Substitutions in an antibody Fv against an acyl carrier protein

The target, an acyl carrier protein from a Planctomycetota bacterium: MGIPTINQRVTAAIAEEFELDSAQITPDARLIEDLGLDSLDSVDLIAALEREFKVKCPEAEARNLRTVGEIFEFVAQLQPA

The starting Fv: VH: QVQLVQSGAEVKKPGSSVKVSCKASGGLFSIFLISWVRQAPGQGLEWMGWIRVFDGKTNYAQKFQGRVIITADESSNTAYMELNSLKSEDTAVYYCAKKSFYDYESGDYSPFSPLAIWGQGTMVTVSS VL: DIVLTQTPLSLPVSLGDQASISCRSSQSLLHSDGNTYLHWYLQKPGQSPKLLIYKVSNRASGVPDRFSGSGSGTDFTLKISRVEAEDLGVYFCSQTVEYWSATFGAGTKLELK

Folding the sequences together gives this model.
């Protein structure tokens, strides 16, 4: 009941895009080491987030994200004013 | 884990400007939102504005509009607050603070979360 | 503009006393997401503010059980069950229900009698 949280929306987007178990997608999970995403997957990640949140993500800054928690924090500040 | 360390105390004359630095360590600076809050001696806390580091977007409290400039330099992991046309009533401790988007109770992230990480403060004294 | 009014402005206590500090908001702090974005900070002399309580009643990391928060809508209370010397200082309530901004109450100084 209620509006999905940022965590829930990001987790679902990542799980769907990369066919991962949602249980793996925790704030301290590292994108490469724990989720098995390579550096080229960053393009698909950016596109998935832009689609889900209807925002434009700066690619250079998004490539610096290393953990799911950093993704959550990044998306949180993209919310409209 | 994230720490904010500010530049040292300053003594300024009326009409001049001051630029206070706030260096971050830990975390990923490019995704920080840094707010500036000041406190005059014996007074409460007064929010001045924020900067979103990755694109440089700022928002200033109406009281400071036109006098405050908040910037960030990603290469040095440092945010800056410059206050122009100083008056004696601008004598205060100036703090930088980082909004924590993480809600420890729910495990979720929210843009409405409080300022959880604060620098040590920078005393700015404006006197003739 | 949301105004936070704290009472009392000064609260003299003896160590071991129970203390109670009130914060009243000019507008409801209940957000449409169901959360109430009212927070409490402690500022000890010569130190920066430290977050004590967020979203009315949730203790920040490392904050002892003797601190508790309560309230809803526009009326909020911070209680200290047994005041210790390390609890002395100025307590501020704060709201973040308006996106990206914050406002603060004027503060309540908790001091020894």
């Amino acid at each position: 009941m209620g509006i999905p949280t940022i965590n829930q929306r990001v987790t679902a987007a990542i799980a769907e895009e990369f066919e991962l178990d949602s249980a793996q997608i925790t704030p301290d999970a590292r994108l490469i080491e724990d989720l098995g995403l390579d550096s080229l997957d960053s393009v698909d990640l950016i596109a998935a987030l832009e689609r889900e949140f209807k925002v434009k993500c700066p690619e250079a800054e998004a490539r610096n994200l290393r953990t799911v928690g950093e993704i959550f924090e990044f998306v949180a500040q993209l919310q409209p004013a | 884990q994230v720490q904010l360390v500010q530049s040292g105390a300053e003594v300024k004359k009326p009409g001049s400007s001051v630029k206070v630095s706030c260096k971050a360590s830990g975390g990923l600076f490019s995704i920080f939102l840094i707010s500036w809050v000041r406190q005059a001696p014996g007074q409460g806390l007064e929010w001045m504005g924020w900067i979103r580091v990755f694109d440089g977007k700022t928002n200033y409290a109406q009281k400071f509009q036109g006098r405050v400039i908040i910037t960030a330099d990603e290469s040095s992991n440092t945010a800056y607050m410059e206050l122009n046309s100083l008056k004696s009533e601008d004598t205060a401790v100036y703090y930088c603070a980082k909004k924590s988007f993480y809600d420890y109770e729910s495990g979720d992230y929210s843009p409405f979360s409080p300022l959880a990480i604060w620098g040590q403060g920078t005393m700015v004294t404006v006197s003739s | 503009d949301i105004v936070l009014t704290q009472t009392p402005l000064s609260l003299p206590v003896s160590l071991g006393d129970q203390a109670s500090i009130s914060c009243r908001s000019s507008q409801s702090l209940l957000h449409s997401d169901g959360n109430t974005y009212l927070h409490w900070y402690l500022q000890k002399p010569g130190q920066s503010p430290k977050l004590l309580i967020y979203k009315v009643s949730n203790r920040a990391s490392g904050v002892p059980d003797r601190f508790s928060g309560s309230g809803s809508g526009t009326d909020f209370t911070l209680k200290i069950s047994r005041v210790e010397a390390e609890d002395l200082g100025v307590y501020f309530c704060s709201q973040t229900v308006e996106y990206w901004s914050a406002t603060f109450g004027a503060g309540t100084k908790l001091e020894l009698k």

The site spans helical target residues, including N7, E61, N64, E70, E73, F74 and Q77, and loop residues such as T5, P58, L65 and Q79. Numbering is sequential along each chain. Antibody residues are marked VH or VL, and unmarked residues belong to the target. All structures and binding effects here are computed, and none is an experimental result. Each variant is compared with the baseline, the best design up to that point.

The first variant changes VH F to Y at position 32, G to R at 107 and D to G at 108. VH F32 grazes E73 and Q77, the VH G107 backbone hydrogen-bonds to N7, and VH D108 hydrogen-bonds to T5 while resting against T5 and N7. Computed binding drops sharply. VH Y32 remains peripheral, while VH R107 and G108 only brush N7. Losing the hydrogen bonds at this CDR-H3 tip is the likely cost.

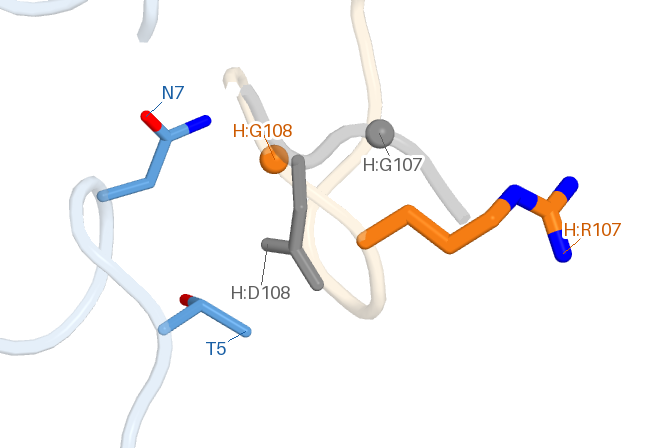
VH D to G at 108 and G to R at 107 beside T5 and N7, with old side chains gray, new ones orange and target residues blue. Only one of the repeated predictions is pictured each time, with dashes for its possible hydrogen bonds; some don't hold up in repeat predictions, and the text doesn't count them.

Next come VH G to R at position 27, D to A at 108 and Y to W at 109. VH G27 has no steady contact, VH D108 bonds to T5, and VH Y109 lies against N7, G69, F72 and E73, its backbone bonded to N7. The variant is predicted to bind far more weakly. VH R27 gains a salt bridge to E70 but sits near the positive R66. VH W109 trades E73 for P27, alanine cannot bond to T5, and CDR-H1 loses its packing on N64 and L65. Any of these changes could contribute.

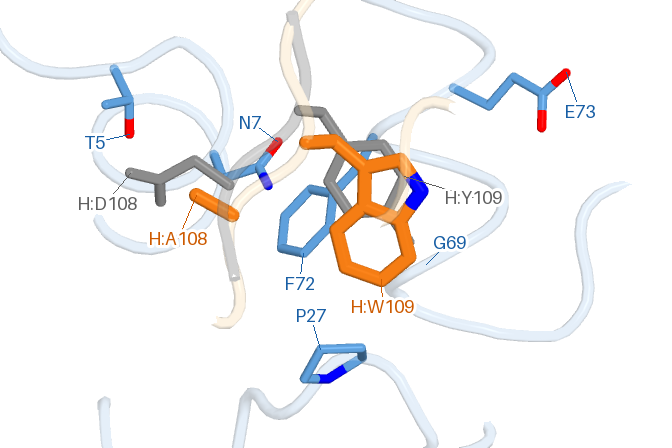
VH Y to W at 109 and D to A at 108, with T5, N7, P27, G69, F72 and E73.

Another variant pairs VH D to Q at position 108, the partner of T5, with VL W to F at position 100, which rests on Q77. It comes out ahead in the prediction and becomes the baseline. VH Q108 keeps the T5 bond and the packing on T5 and N7, and VL F100 still meets Q77. Removing a negative charge may suit this acidic target, but neither substitution is tested alone.

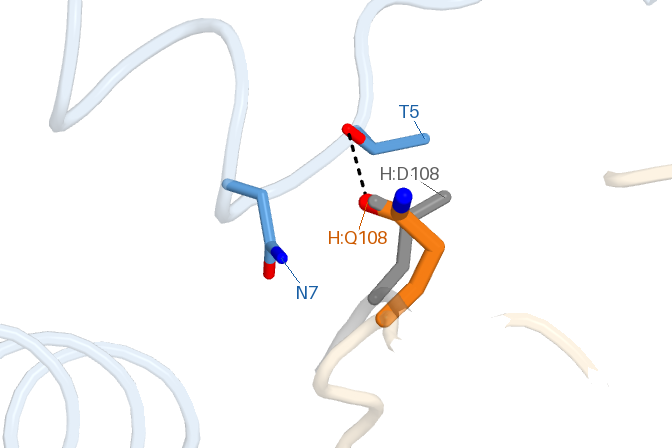
VH D to Q at 108, with T5 and N7.

VH I to N at position 31 is combined with VL E to R at 98 and Y to N at 99. VH I31 touches L65, E70, E73 and F74, and its backbone bonds to Q77. VL E98 has no steady contact, while VL Y99 lies along Q79, P80 and A81 and bonds to the Q79 backbone. Computed binding goes up, and all three are carried forward. VH N31 retains F74 and Q77 and adds a hydrogen bond to the E70 backbone. VL N99 touches only A81, and VL R98 stays off the target. The new bond or the more positive charge could explain the gain.

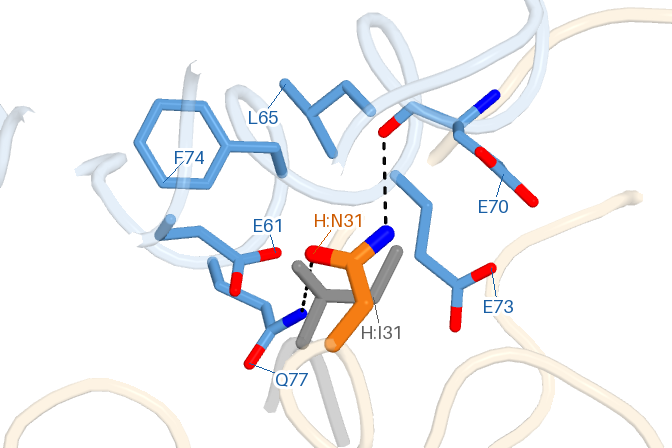
VH I to N at 31, with E61, L65, E70, E73, F74 and Q77.

The next substitutions are VH Q to P at position 108, VL N to S at 99 and VL F to Y at 100. The old residues contact T5 and N7, A81, and Q77, respectively. The variant falls far behind in the prediction, with no reliable binding pose. Proline cannot supply the side-chain bond to T5 and may distort the loop, though the VL changes could share the blame.

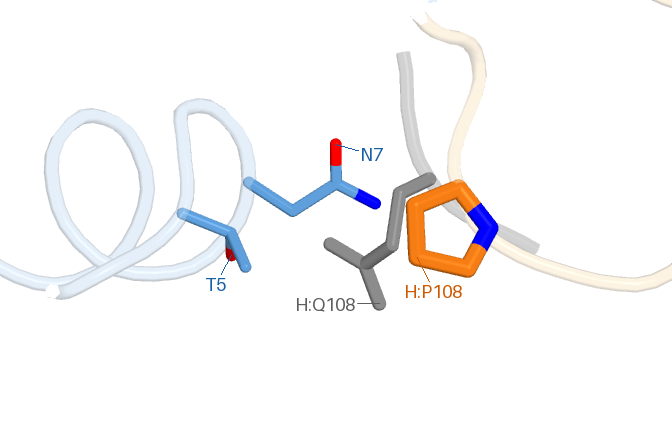
VH Q to P at 108, overlaid on the baseline pose near T5 and N7.

VH R to N at position 52 is tried alone. This CDR-H2 arginine lies against Q77 and hydrogen-bonds to its backbone. The substitution is predicted to destabilize the complex severely, and no dependable pose emerges. Asparagine is probably too short to reach that backbone, and it also gives up a positive charge.

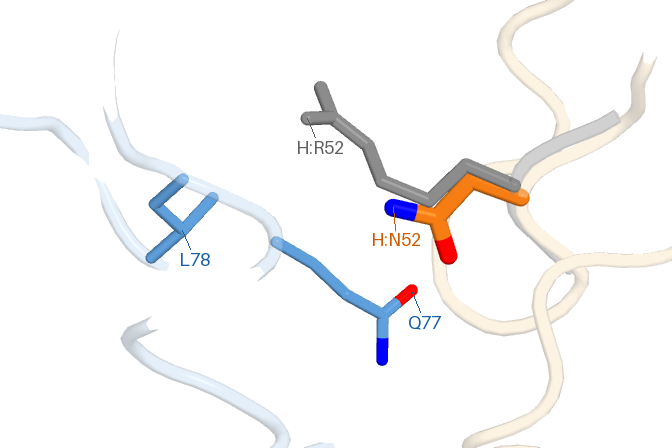
VH R to N at 52, overlaid on the baseline pose near Q77 and L78.

VH R to N at position 52 then appears with VH N to H at 31 and Y to P at 109. These positions hold the bonds to Q77, E70 and N7. Predicted binding is much weaker, and the pose is uncertain. The substitution at 52 does this by itself, so little can be learned about the others, although proline would lack both the ring and the backbone NH of VH Y109.

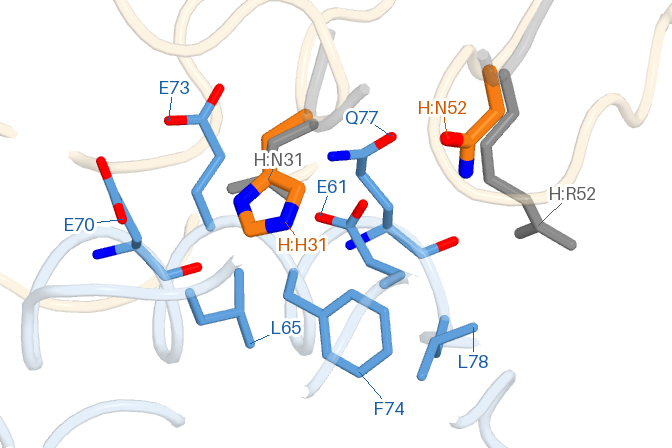
VH N to H at 31 and R to N at 52, overlaid on the baseline pose near E70, F74, Q77 and L78.

VH F to G at position 101 removes a CDR-H3 ring that covers E73, A76 and Q77. Computed binding goes down steeply. Glycine makes no steady contact, and VH S30 loses its bond to E61. VH N31 and P111 pick up E73 and A76, but apparently cannot replace a broad ring lying on the helix. The added flexibility of glycine may also hurt.

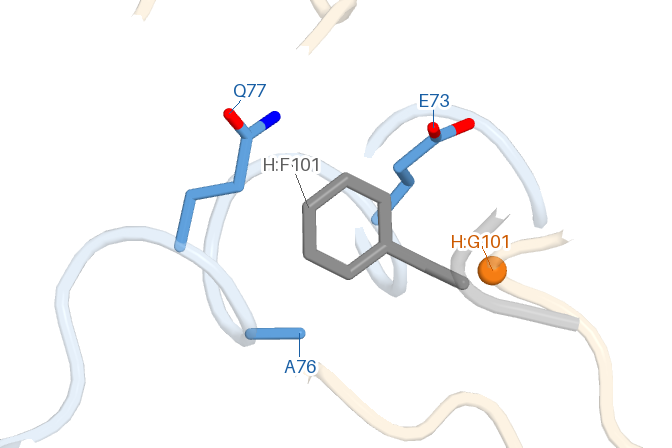
VH F to G at 101, with E73, A76 and Q77.

VH Q to H at position 108 replaces only the glutamine bonded to T5. This variant is predicted to bind much more weakly. Histidine still packs against T5 and N7, but its hydrogen bond goes to N7, and VL N99 gains one to the Q79 backbone. This suggests that the T5 bond matters specifically, and that another bond nearby is no substitute.

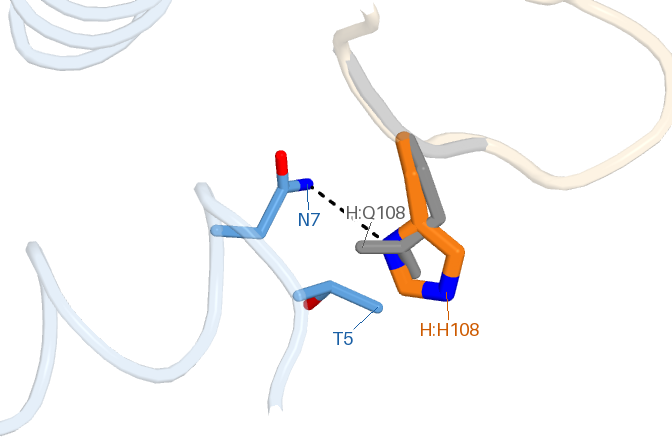
VH Q to H at 108, with T5 and N7.

Now VH changes from N to I at position 31, R to Q at 52 and Q to Y at 108, where the old side chains bond to E70, Q77 and T5. The prediction puts it far behind. VH I31 regains its original packing, but VH Q52 scarcely reaches Q77, and VH Y108 touches T5 without bonding. All three side-chain bonds are gone, which probably outweighs the added nonpolar contact.

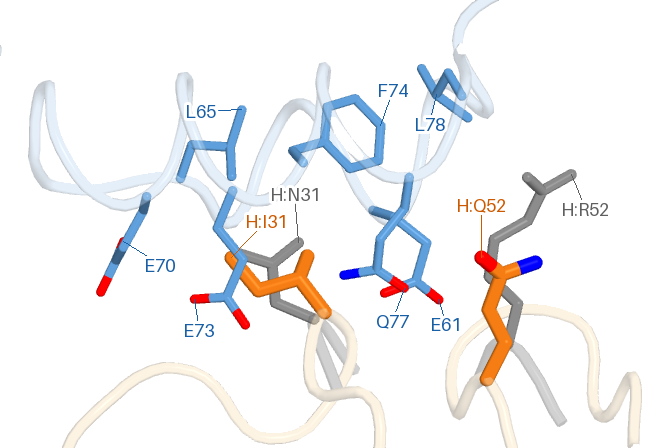
VH N to I at 31 and R to Q at 52, with L65, E70, E73, F74, Q77 and L78.

VH N to K at position 31, the partner of E70, accompanies VH F to W at 54. VH F54 nestles among P58, E61, F74, Q77 and L78. Computed binding falls heavily, and the Fv has no well-defined placement. Tryptophan may overfill this largely hydrophobic patch, or lysine may fit poorly beside F74.

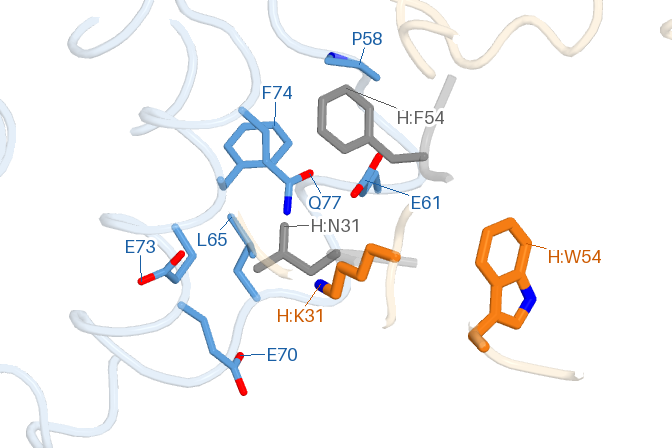
VH N to K at 31 and F to W at 54, overlaid on the baseline pose near P58, E61, E70, F74 and Q77.

The following variant has VH S to V at position 30 and P to G at 111. The serine hydrogen-bonds to E61, and the proline skims I6, A76 and Q79. It comes out behind in the prediction. Valine packs against E61 and N64 without bonding, glycine just grazes A76, and VH Y109 loses G69. The missing hydroxyl or a looser CDR-H3 could be responsible.

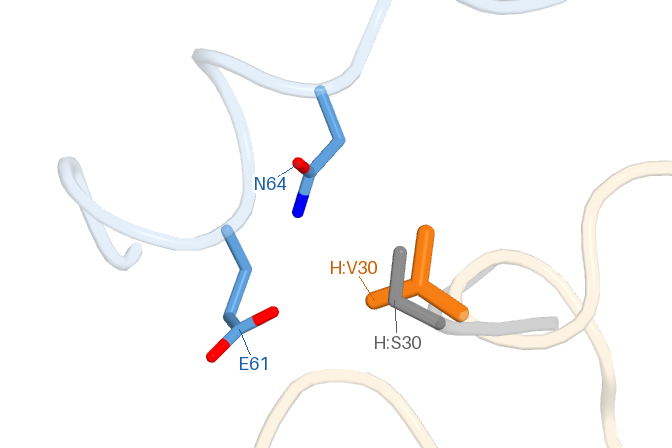
VH S to V at 30, with E61 and N64.

VL V to L at position 97 alters a CDR-L3 residue with no steady target contact. It is predicted to stabilize the complex and joins the baseline. Leucine also stays off the target, although VH S30 gains a hydrogen bond to N64. An indirect effect on the loops is possible, but the contacts offer no clear explanation.

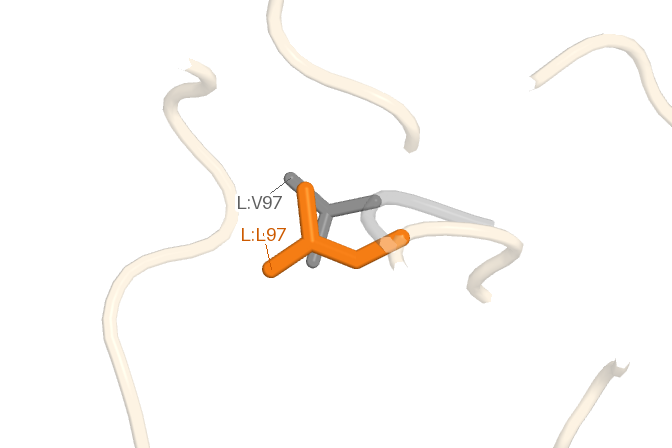
VL V to L at 97, with no target residue close enough to draw.

VH then changes from F to L at position 32, G to S at 56 and S to T at 110. VH F32 brushes Q77, VH S110 brushes A76, and VH G56 has no steady contact. Computed binding is about the same, so the baseline stays. The new residues remain marginal, with VH T110 also grazing I6. VH Y109 loses G69 and VH E74 no longer sits near the like-charged E61, without evident net effect.

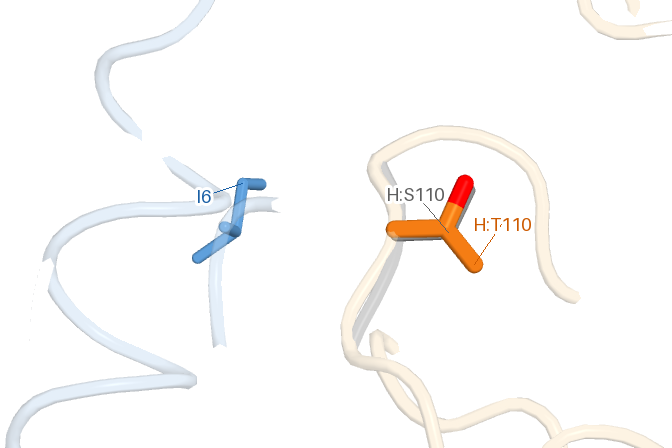
VH S to T at 110, with I6.

VH S to T at position 30 is paired with VL F to Y at 100. The serine bonds to E61 and N64, and the phenylalanine rests on Q77 and A81. The variant is predicted to bind more weakly. VH T30 keeps only the E61 bond, while VL Y100 adds bonds to the backbone of A76, Q77 and Q79. Those may not repay the cost of burying a hydroxyl, or position 30 may tolerate branching poorly, as the valine variant also suggests.

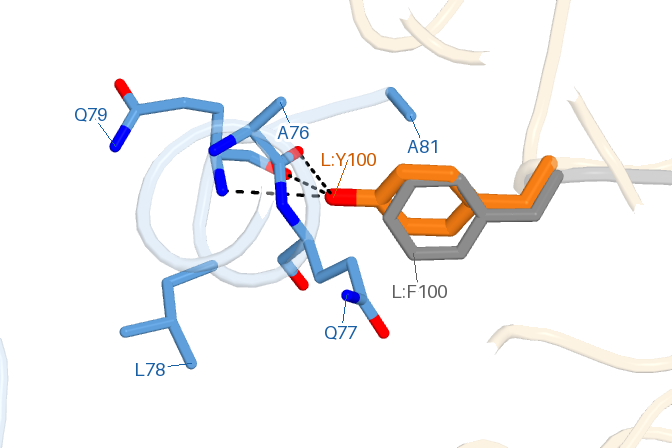
VL F to Y at 100, with A76, Q77, L78, Q79 and A81.

VH F to L at position 32 and S to T at 110, replacing residues that skim Q77 and A76, return without the change at 56. The prediction is essentially level with the baseline, which is retained. The new side chains again make only glancing contacts. VH S30 loses its N64 bond, so that bond seems to count for little.

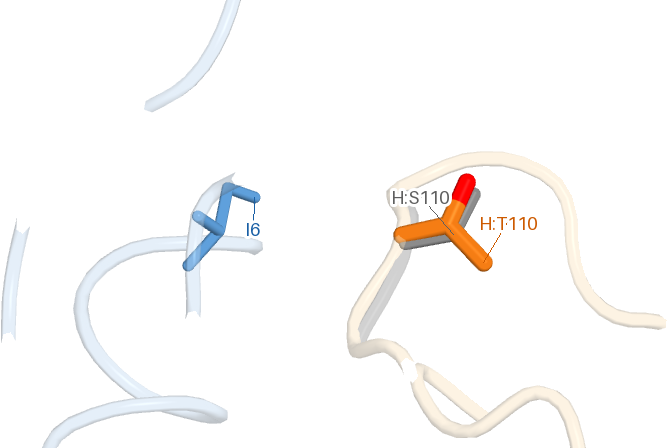
VH S to T at 110, beside I6.

VH F to L at position 32, beside Q77, is next combined with VH K to S at 98 and Y to S at 109. VH K98 forms a salt bridge with E73, and VH Y109 covers G69, F72 and E73. Computed binding goes down greatly, and no trustworthy pose remains. Since VH L32 is tolerated in other variants, the likely cause is loss of the salt bridge, the ring or both.

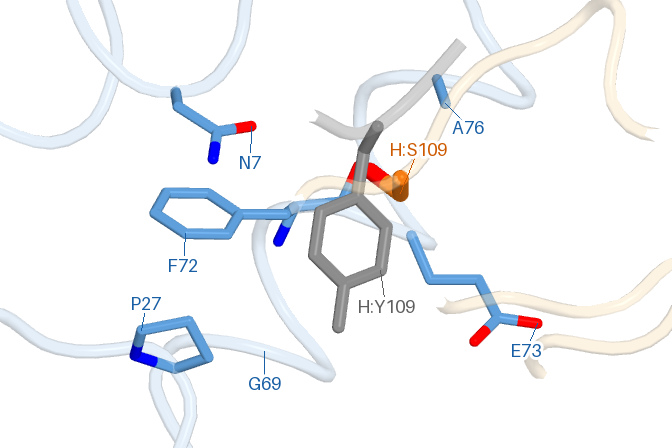
VH Y to S at 109, overlaid on the baseline pose near N7, P27, G69, F72, E73 and A76.

The best design overall carries VH N31 and Q108 with VL L97, R98, N99 and F100. It is predicted to bind far more tightly than the starting Fv, with a confidently modelled interface.

Its sequence: VH: QVQLVQSGAEVKKPGSSVKVSCKASGGLFSNFLISWVRQAPGQGLEWMGWIRVFDGKTNYAQKFQGRVIITADESSNTAYMELNSLKSEDTAVYYCAKKSFYDYESGQYSPFSPLAIWGQGTMVTVSS VL: DIVLTQTPLSLPVSLGDQASISCRSSQSLLHSDGNTYLHWYLQKPGQSPKLLIYKVSNRASGVPDRFSGSGSGTDFTLKISRVEAEDLGVYFCSQTLRNFSATFGAGTKLELK

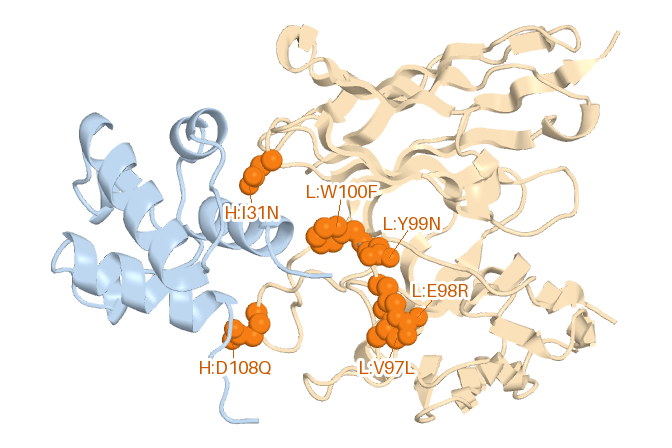
The final complex, with the target pale blue, the Fv pale orange and side chains that differ from the start as orange spheres.

The predictions favor rings laid on the target's helical face and polar groups with the right reach around them. Single substitutions give the firmest support to VH R52 at the Q77 backbone, VH F101 over E73, A76 and Q77, and VH Q108 at T5. Combined substitutions suggest keeping VH F54 in the patch around F74, VH Y109 against F72, and a positive VH K98 opposite E73. They also favor a small VH S30 at E61, VH N31 at the E70 backbone and VH G107 beside N7. In VL, the predictions favor L97 and, less certainly, F100 against Q77, while the peripheral VH positions 32, 56 and 110 tolerate the modest changes tried. They disfavor shortening VH R52, stripping away the contacting rings, and giving up the T5 hydrogen bond, even for new contacts elsewhere.